The binder covers a patch where two loops meet short stretches of helix on the mobile domain of a bacterial PEP-utilising enzyme. The surface mixes greasy side chains, exposed backbone and a few charges, and the binder, a 94-residue miniprotein, faces it with helices 3 and 5.

The target sequence is: MGKFFGAPPPPSDEPGVLRGAAGSAGSVRGVARVVRSLADAQRLQPGEILVTETTAPAWTPLFASAAAVVTDTGGVLSHCAVVAREYMIPAVVGTAMATAVIPDGATIEVDGAAGVVRILAD

The starting design is: SRPAAERATSEAFSDAMIAYVRDGSATDDELIERLLDVVDEYGVVDDEWTLARLFWRGYDRAALDPEFAGSSFTPAPGERILKELVARWRRRQQ

A model of the two together, with the target as the first chain:
Amino acid sequence: MGKFFGAPPPPSDEPGVLRGAAGSAGSVRGVARVVRSLADAQRLQPGEILVTETTAPAWTPLFASAAAVVTDTGGVLSHCAVVAREYMIPAVVGTAMATAVIPDGATIEVDGAAGVVRILAD
Amino acid sequence: SRPAAERATSEAFSDAMIAYVRDGSATDDELIERLLDVVDEYGVVDDEWTLARLFWRGYDRAALDPEFAGSSFTPAPGERILKELVARWRRRQQ
Repeated sequence: MGKFFGAPPPPSDEPGVLRGAAGSAGSVRGVARVVRSLADAQRLQPGEILVTETTAPAWTPLFASAAAVVTDTGGVLSHCAVVAREYMIPAVVGTAMATAVIPDGATIEVDGAAGVVRILAD
Repeated sequence: SRPAAERATSEAFSDAMIAYVRDGSATDDELIERLLDVVDEYGVVDDEWTLARLFWRGYDRAALDPEFAGSSFTPAPGERILKELVARWRRRQQ
């Protein structure tokens, strides 16, 4: 149970670093698009990184254009993690606070295998 | 073929989820036991990843059903059901 749906990782003490579960392997740098609703999702441009609270079936088409996905909620078998792996894009899930901490438009690095997101200075 | 068996499994998952939502008295336990029966019927689920993948395919398909468009299939109920489904499936493997 814990391996696939276990407790969220502890928050990171490092400035600009968020930790979550390893949703889908791969590493990418890109512009974060913090999307809070489906109406807001049209702001996501191809090649940007989708940052959102959670994903659901209506959000699945966005995975075709996103370079990576970062979510506040979910574990390694969550909707986001499973769909991201099928679309072969990196994902870090269950960060608890990605939508609150990551500035919209910031450059971030997503390491899906390590479950780490880094907010880059420039 | 394996792709056909996977498709049949996810379609049967979707049918079970739709029936669960349609029957206002159906319980999570009843849904989960039906999903496990589907797993046994088609025999394609060999690990937790395949189970989760086919579960979400069925869930996504059910969400597109015109009867339930827009609201019935949100992430939290799906994750709750899948968590217990995986736990029961694992116990059956022992």

Every structure and every shift in binding described here is computed, and none has been measured. Each round changes the binder and compares the result with the working design, the best one so far.

What would you expect L82->E to do to the strength of binding? Probably weaken it a great deal, the prediction says. On helix 5, the binder's L82 rests against the target's F5 and L77. With glutamate there, the complex can no longer be modelled with confidence, plausibly because a charge is costly to bury against two hydrophobic side chains. The leucine stays.

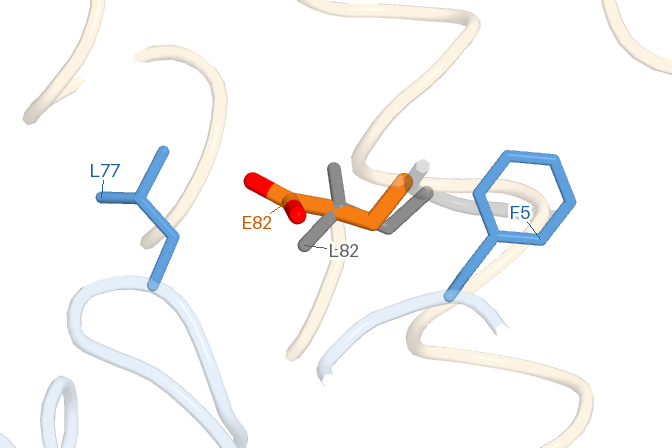
L82->E near the target's F5 and L77, with the old side chain in gray, the new one in orange and target residues in blue. In every panel, a dashed line is a polar contact in that particular model; the description keeps to bonds found in a majority of the models.

What consequence do R61->L and R80->A together have for binding? Predicted binding becomes stronger, and this is the new working design. Neither position, on helices 3 and 5 respectively, touches the target steadily before or after. Elsewhere, the binder's A52 moves from the target's L77 to V82, the binder's D60 gains a hydrogen bond to the target's T60, and the binder's E79 settles against the target's L77. The benefit looks indirect, and neither change can claim it alone.

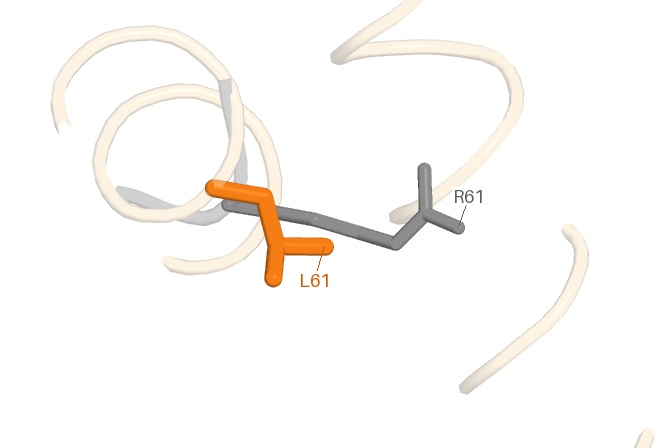
R61->L, with no target residue close enough to be drawn.

Does E79->K make this a better binder? No, a far worse one by prediction. The binder's E79, on helix 5, hydrogen-bonds to the backbone of the target's G75 and S78 and lies against L77 and S78. Lysine leaves no reliable placement for the binder. A carboxylate can accept hydrogen bonds from a loop's backbone NH groups, and an amine probably has no way to stand in.

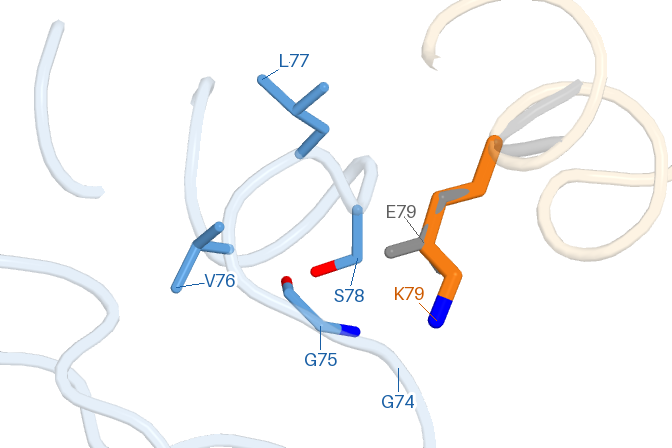
E79->K laid onto the earlier pose, beside the target's loop from G74 to S78.

We need a binder at least as good as the working design, so does A52->E clear that bar? No, it is predicted to fall far short. The binder's A52, on helix 3, tucks its methyl group against the target's V82. The glutamate variant yields no trustworthy complex, which suggests that this close, greasy spot has little tolerance for a larger, charged residue.

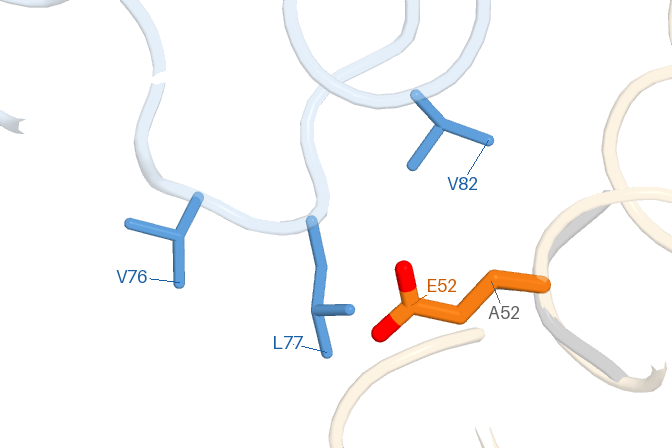
A52->E laid onto the earlier pose, with the target's V76, L77 and V82.

Do D60->S and L82->A together make this a weaker binder? Yes, much weaker in the prediction. On helix 3, the binder's D60 touches the target's P57 and hydrogen-bonds to T60 and H79; serine keeps only the proline contact. Alanine at binder position 82 loses leucine's hold on the target's L77, and the binder's E79 also gives up its bond to the target's G75. Both shortened side chains shed contacts, so either could be responsible.

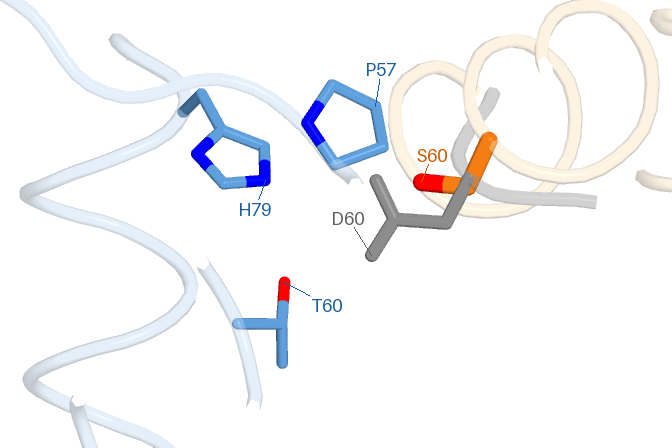
D60->S with the target's P57, T60 and H79.

Does E79->D improve or worsen binding? It worsens predicted binding sharply. Aspartate keeps the charge but is one methylene shorter. Where glutamate bonded to the backbone of the target's G75 and S78, aspartate only grazes S78 and H79. The whole binder shifts, and its D60 loses the bond to the target's T60. Reach appears to matter here as well as charge, so glutamate stays.

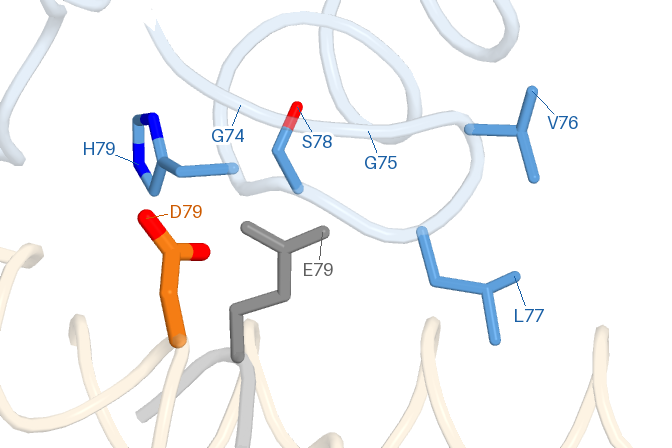
E79->D with the target's residues G74 to H79.

What would you expect from D60->L combined with E79->P? Probably much weaker binding, going by the model, which finds no convincing way to dock the variant. Leucine cannot make aspartate's hydrogen bonds to the target's T60 and H79. Proline cannot make glutamate's bonds to the target's loop and may also distort helix 5. Their separate costs are unknown.

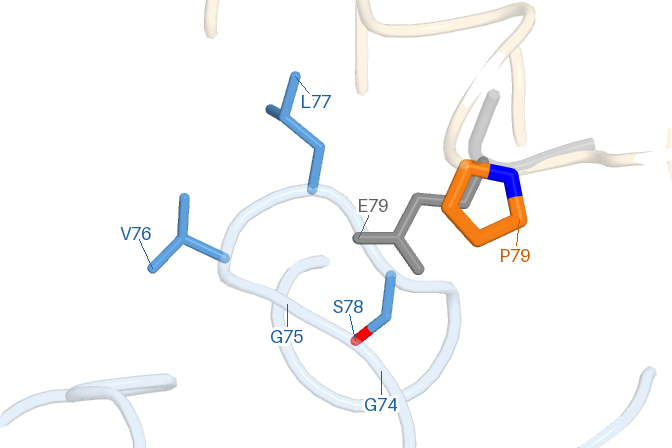
E79->P laid onto the earlier pose, next to the target's G74 to S78.

What consequence does E79->R have for binding? Computed binding becomes far weaker. The glutamate's grip on the target's G75 and S78 gives way to a complex too uncertain to interpret. Arginine has plenty of length, but like lysine it is a positively charged hydrogen-bond donor, at a site that seems to call for an acceptor.

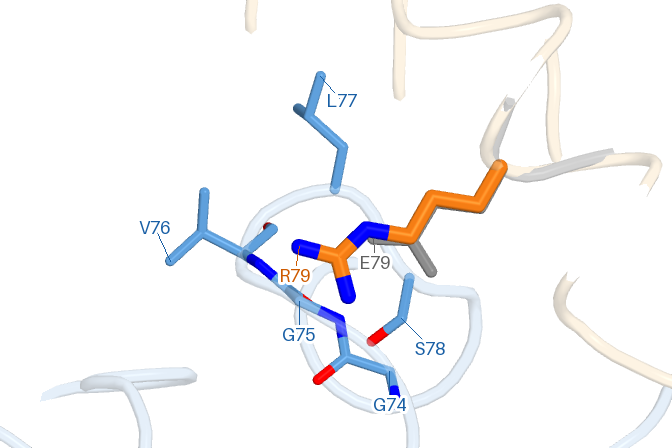
E79->R laid onto the earlier pose, beside the target's G74 to S78.

Does W56->Y make this a better binder? Yes, it is predicted to, and the variant becomes the working design. On helix 3, the binder's W56 hydrogen-bonds to the backbone of the target's L77 and leans on S78, H79 and V82. Tyrosine keeps all of that, adds a backbone bond to H79 and nestles against L77. The binder's Y59 now reaches the target's H79 too. A hydroxyl can both donate and accept, whereas tryptophan's NH only donates, which may explain the better match to this backbone.

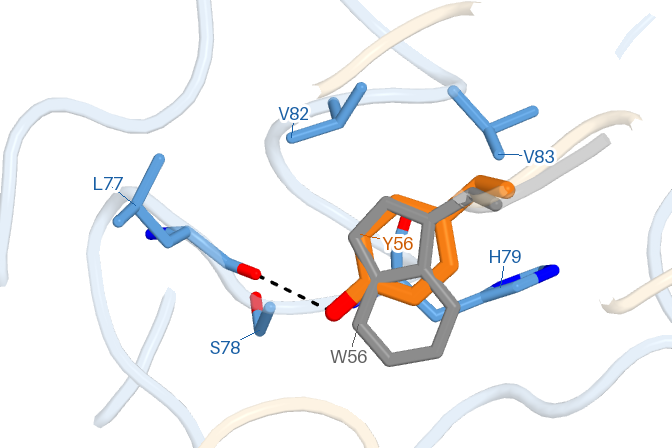
W56->Y with the target's L77, S78, H79, V82 and V83.

Does the variant with A52->K and E79->N at least match the working design? No, it is expected to fall well below it, and its position on the target is unresolved. Lysine puts a long, charged chain where alanine met the target's V82. Asparagine is neutral and shorter than the glutamate that reached the target's G75 and S78. Both positions have already proved sensitive individually, so the loss cannot be pinned on one.

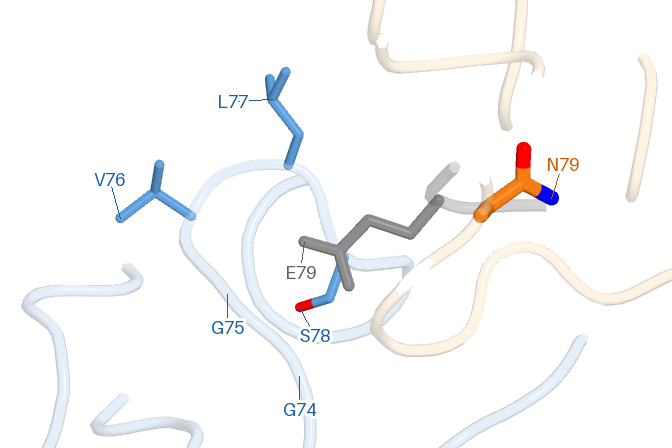
E79->N laid onto the earlier pose, near the target's G74 to S78.

Does W49->V make this a weaker binder? Yes, weaker in the prediction, though less drastically than the losses so far. The binder's W49, on helix 3, spreads its rings over the target's V82, R85 and E86. Valine makes no lasting contact. Being hydrophobic is apparently not enough, and the side chain needs the breadth to cover this face of the target's helix. Tryptophan stays.

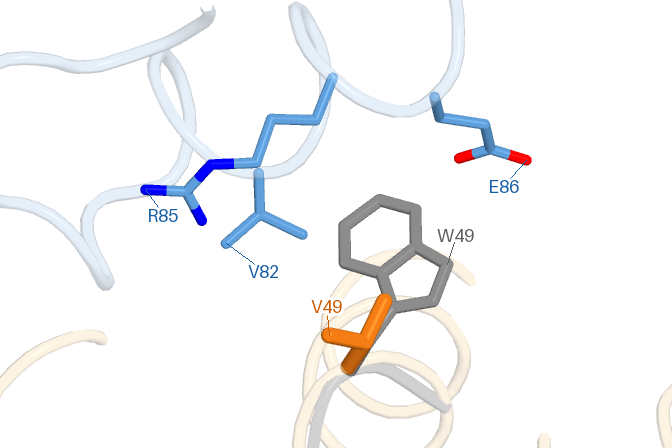
W49->V with the target's V82, R85 and E86.

Does pairing E79->M with L82->G improve or worsen binding? It worsens the predicted binding greatly, leaving no dependable model of the complex. Methionine has roughly glutamate's length but lacks the oxygens that bond to the target's loop. Glycine removes the side chain that met the target's L77 and tends to loosen helices. Either could undermine helix 5's hold.

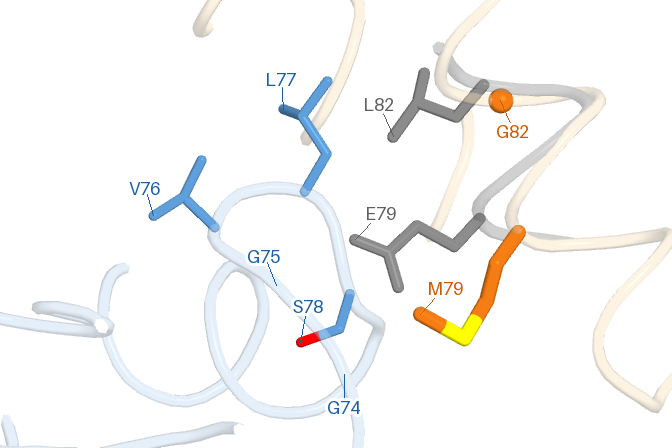
E79->M and L82->G laid onto the earlier pose, with the target's G74 to S78.

What would you expect E48->V to do to binding, if anything? Probably weaken it a lot, according to the calculation. The binder's E48, on helix 3, only brushes the target's L77, and valine has no stable contact. Along the same helix, W49 loses its contact with the target's E86, Y56 its packing against the target's L77, and Y59 its touch on the target's H79. The helix may sit differently, but E48's own slim contact does not explain so large a drop.

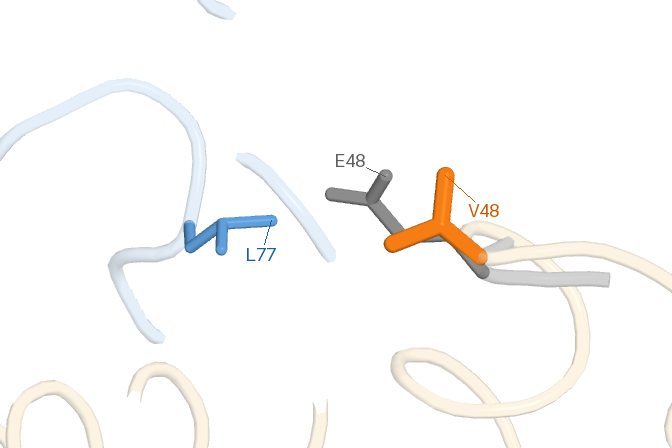
E48->V with the target's L77.

What consequence do E79->K and K83->V together have? Predicted binding becomes much weaker, and no credible arrangement of the two proteins emerges. The binder's K83, on helix 5, lay against the target's L77, while its E79 held the loop's backbone. Since E79->K alone had a similar effect on an earlier working design, this round says little about the valine.

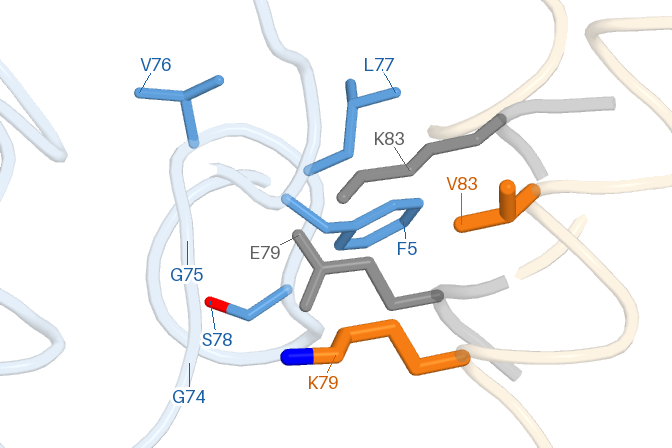
E79->K and K83->V with the target's F5 and G74 to S78.

Do E79->T and L82->I make this a better binder? No, the prediction is for a far worse one, with no well-defined docking. Threonine is probably too short to reproduce glutamate's bonds to the target's G75 and S78. Isoleucine remains greasy, as suits the target's L77, but branches closer to the backbone than leucine. Whether it would be tolerated alone is untested.

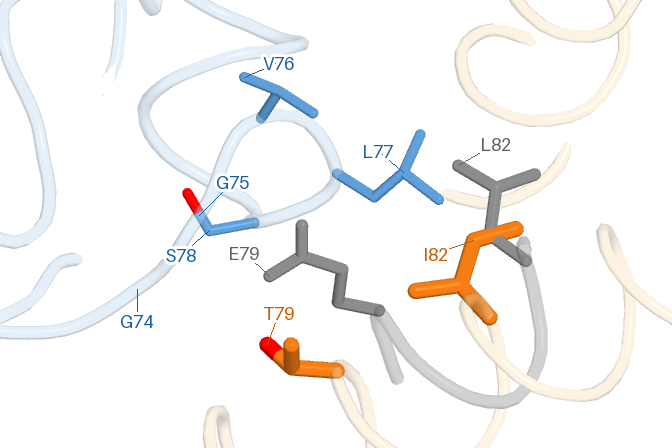
E79->T and L82->I laid onto the earlier pose, beside the target's G74 to S78.

Does the variant with E48->D and E79->D clear the bar set by the working design? No, it is computed to miss by a wide margin. The binder's D48 makes firmer contact with the target's L77 than E48 did. Its D79 touches the target's S78 and bonds to the backbone of H79, but the bonds to G75 and S78 are gone, and the binder's Y56 lets go of the target's L77. This echoes the result for E79->D alone, although D48 may contribute.

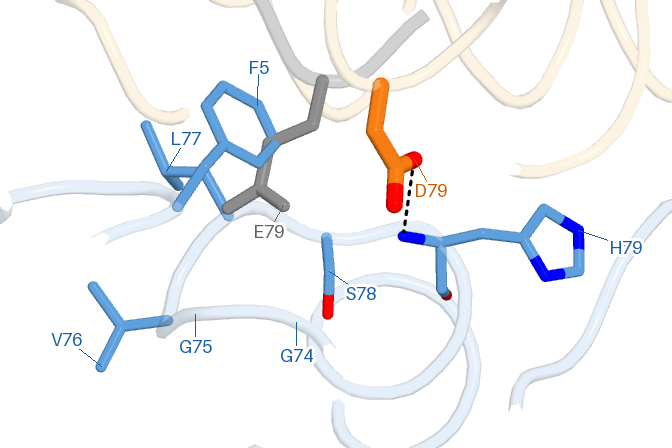
E79->D with the target's F5 and G74 to H79.

Does Y59->N make this a weaker binder? Yes, it is predicted to be weaker. On helix 3, the binder's Y59 lies against the target's P57 and H79, and asparagine reaches only P57. The binder's P75 also loses the target's A56, and small gains by the binder's D60 and E79 do not compensate. A broad aromatic ring seems better able to span the proline and histidine, so tyrosine stays.

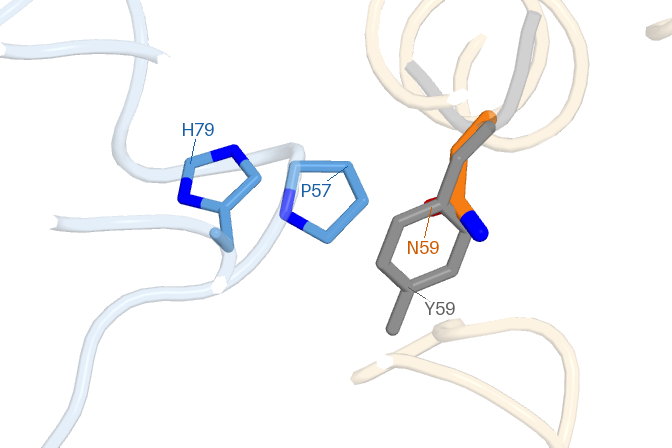
Y59->N with the target's P57 and H79.

Does combining A52->V with D60->T improve or worsen binding? It worsens it severely in the prediction, and the binder cannot be placed with any certainty. Valine may crowd the target's V82 where alanine fitted, and threonine lacks the carboxylate that bonded to the target's T60 and H79. Both explanations are plausible, and this pair cannot separate them.

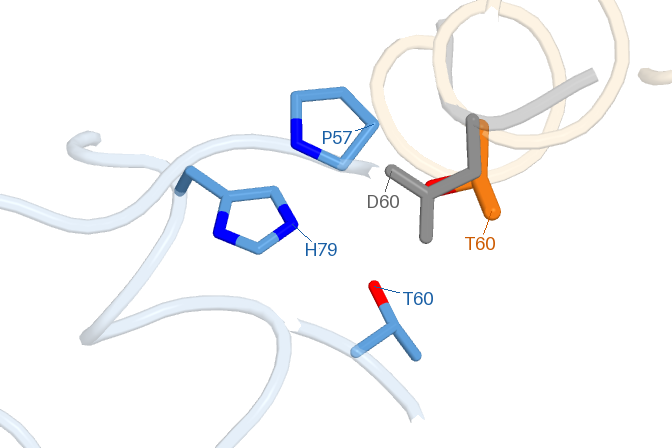
D60->T laid onto the earlier pose, with the target's P57, T60 and H79.

The best design overall carries R61->L, R80->A and W56->Y. It is predicted to bind far better than the starting design, and its interface is modelled with confidence.

Its sequence is: SRPAAERATSEAFSDAMIAYVRDGSATDDELIERLLDVVDEYGVVDDEWTLARLFYRGYDLAALDPEFAGSSFTPAPGEAILKELVARWRRRQQ

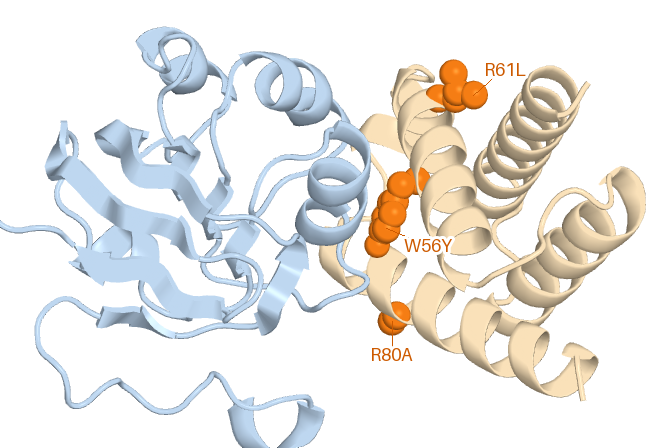
The final complex, with the target in pale blue, the binder in pale orange and the side chains that differ from the start as orange spheres.

Against this target, the predictions favor a binder that hydrogen-bonds to the exposed backbone from G75 to H79 and covers the greasy side chains beside it. At binder position 79 that means glutamate, apparently for both its charge and its reach, as every variant replacing it fares far worse. At binder position 56, tyrosine is preferred to tryptophan. Broad aromatics suit binder positions 49 and 59, with tryptophan over the target's V82, R85 and E86, and tyrosine against its P57 and H79.

The predictions also favor keeping the binder's small A52 against the target's V82 and its hydrophobic L82 against the target's L77. The binder's D60 looks worth keeping for its bonds to the target's T60 and H79, though it is never changed alone. The salt bridge from the binder's R57 to the target's E86 is present in the final design but untested. Away from direct contact, the binder's L61 and A80 help as a pair, and at the edge its E48 is best left in place.

The things to avoid, by these predictions, are a charge against the target's greasy spots, a positive or shorter side chain facing its loop backbone, and a small residue where an aromatic ring covers its surface.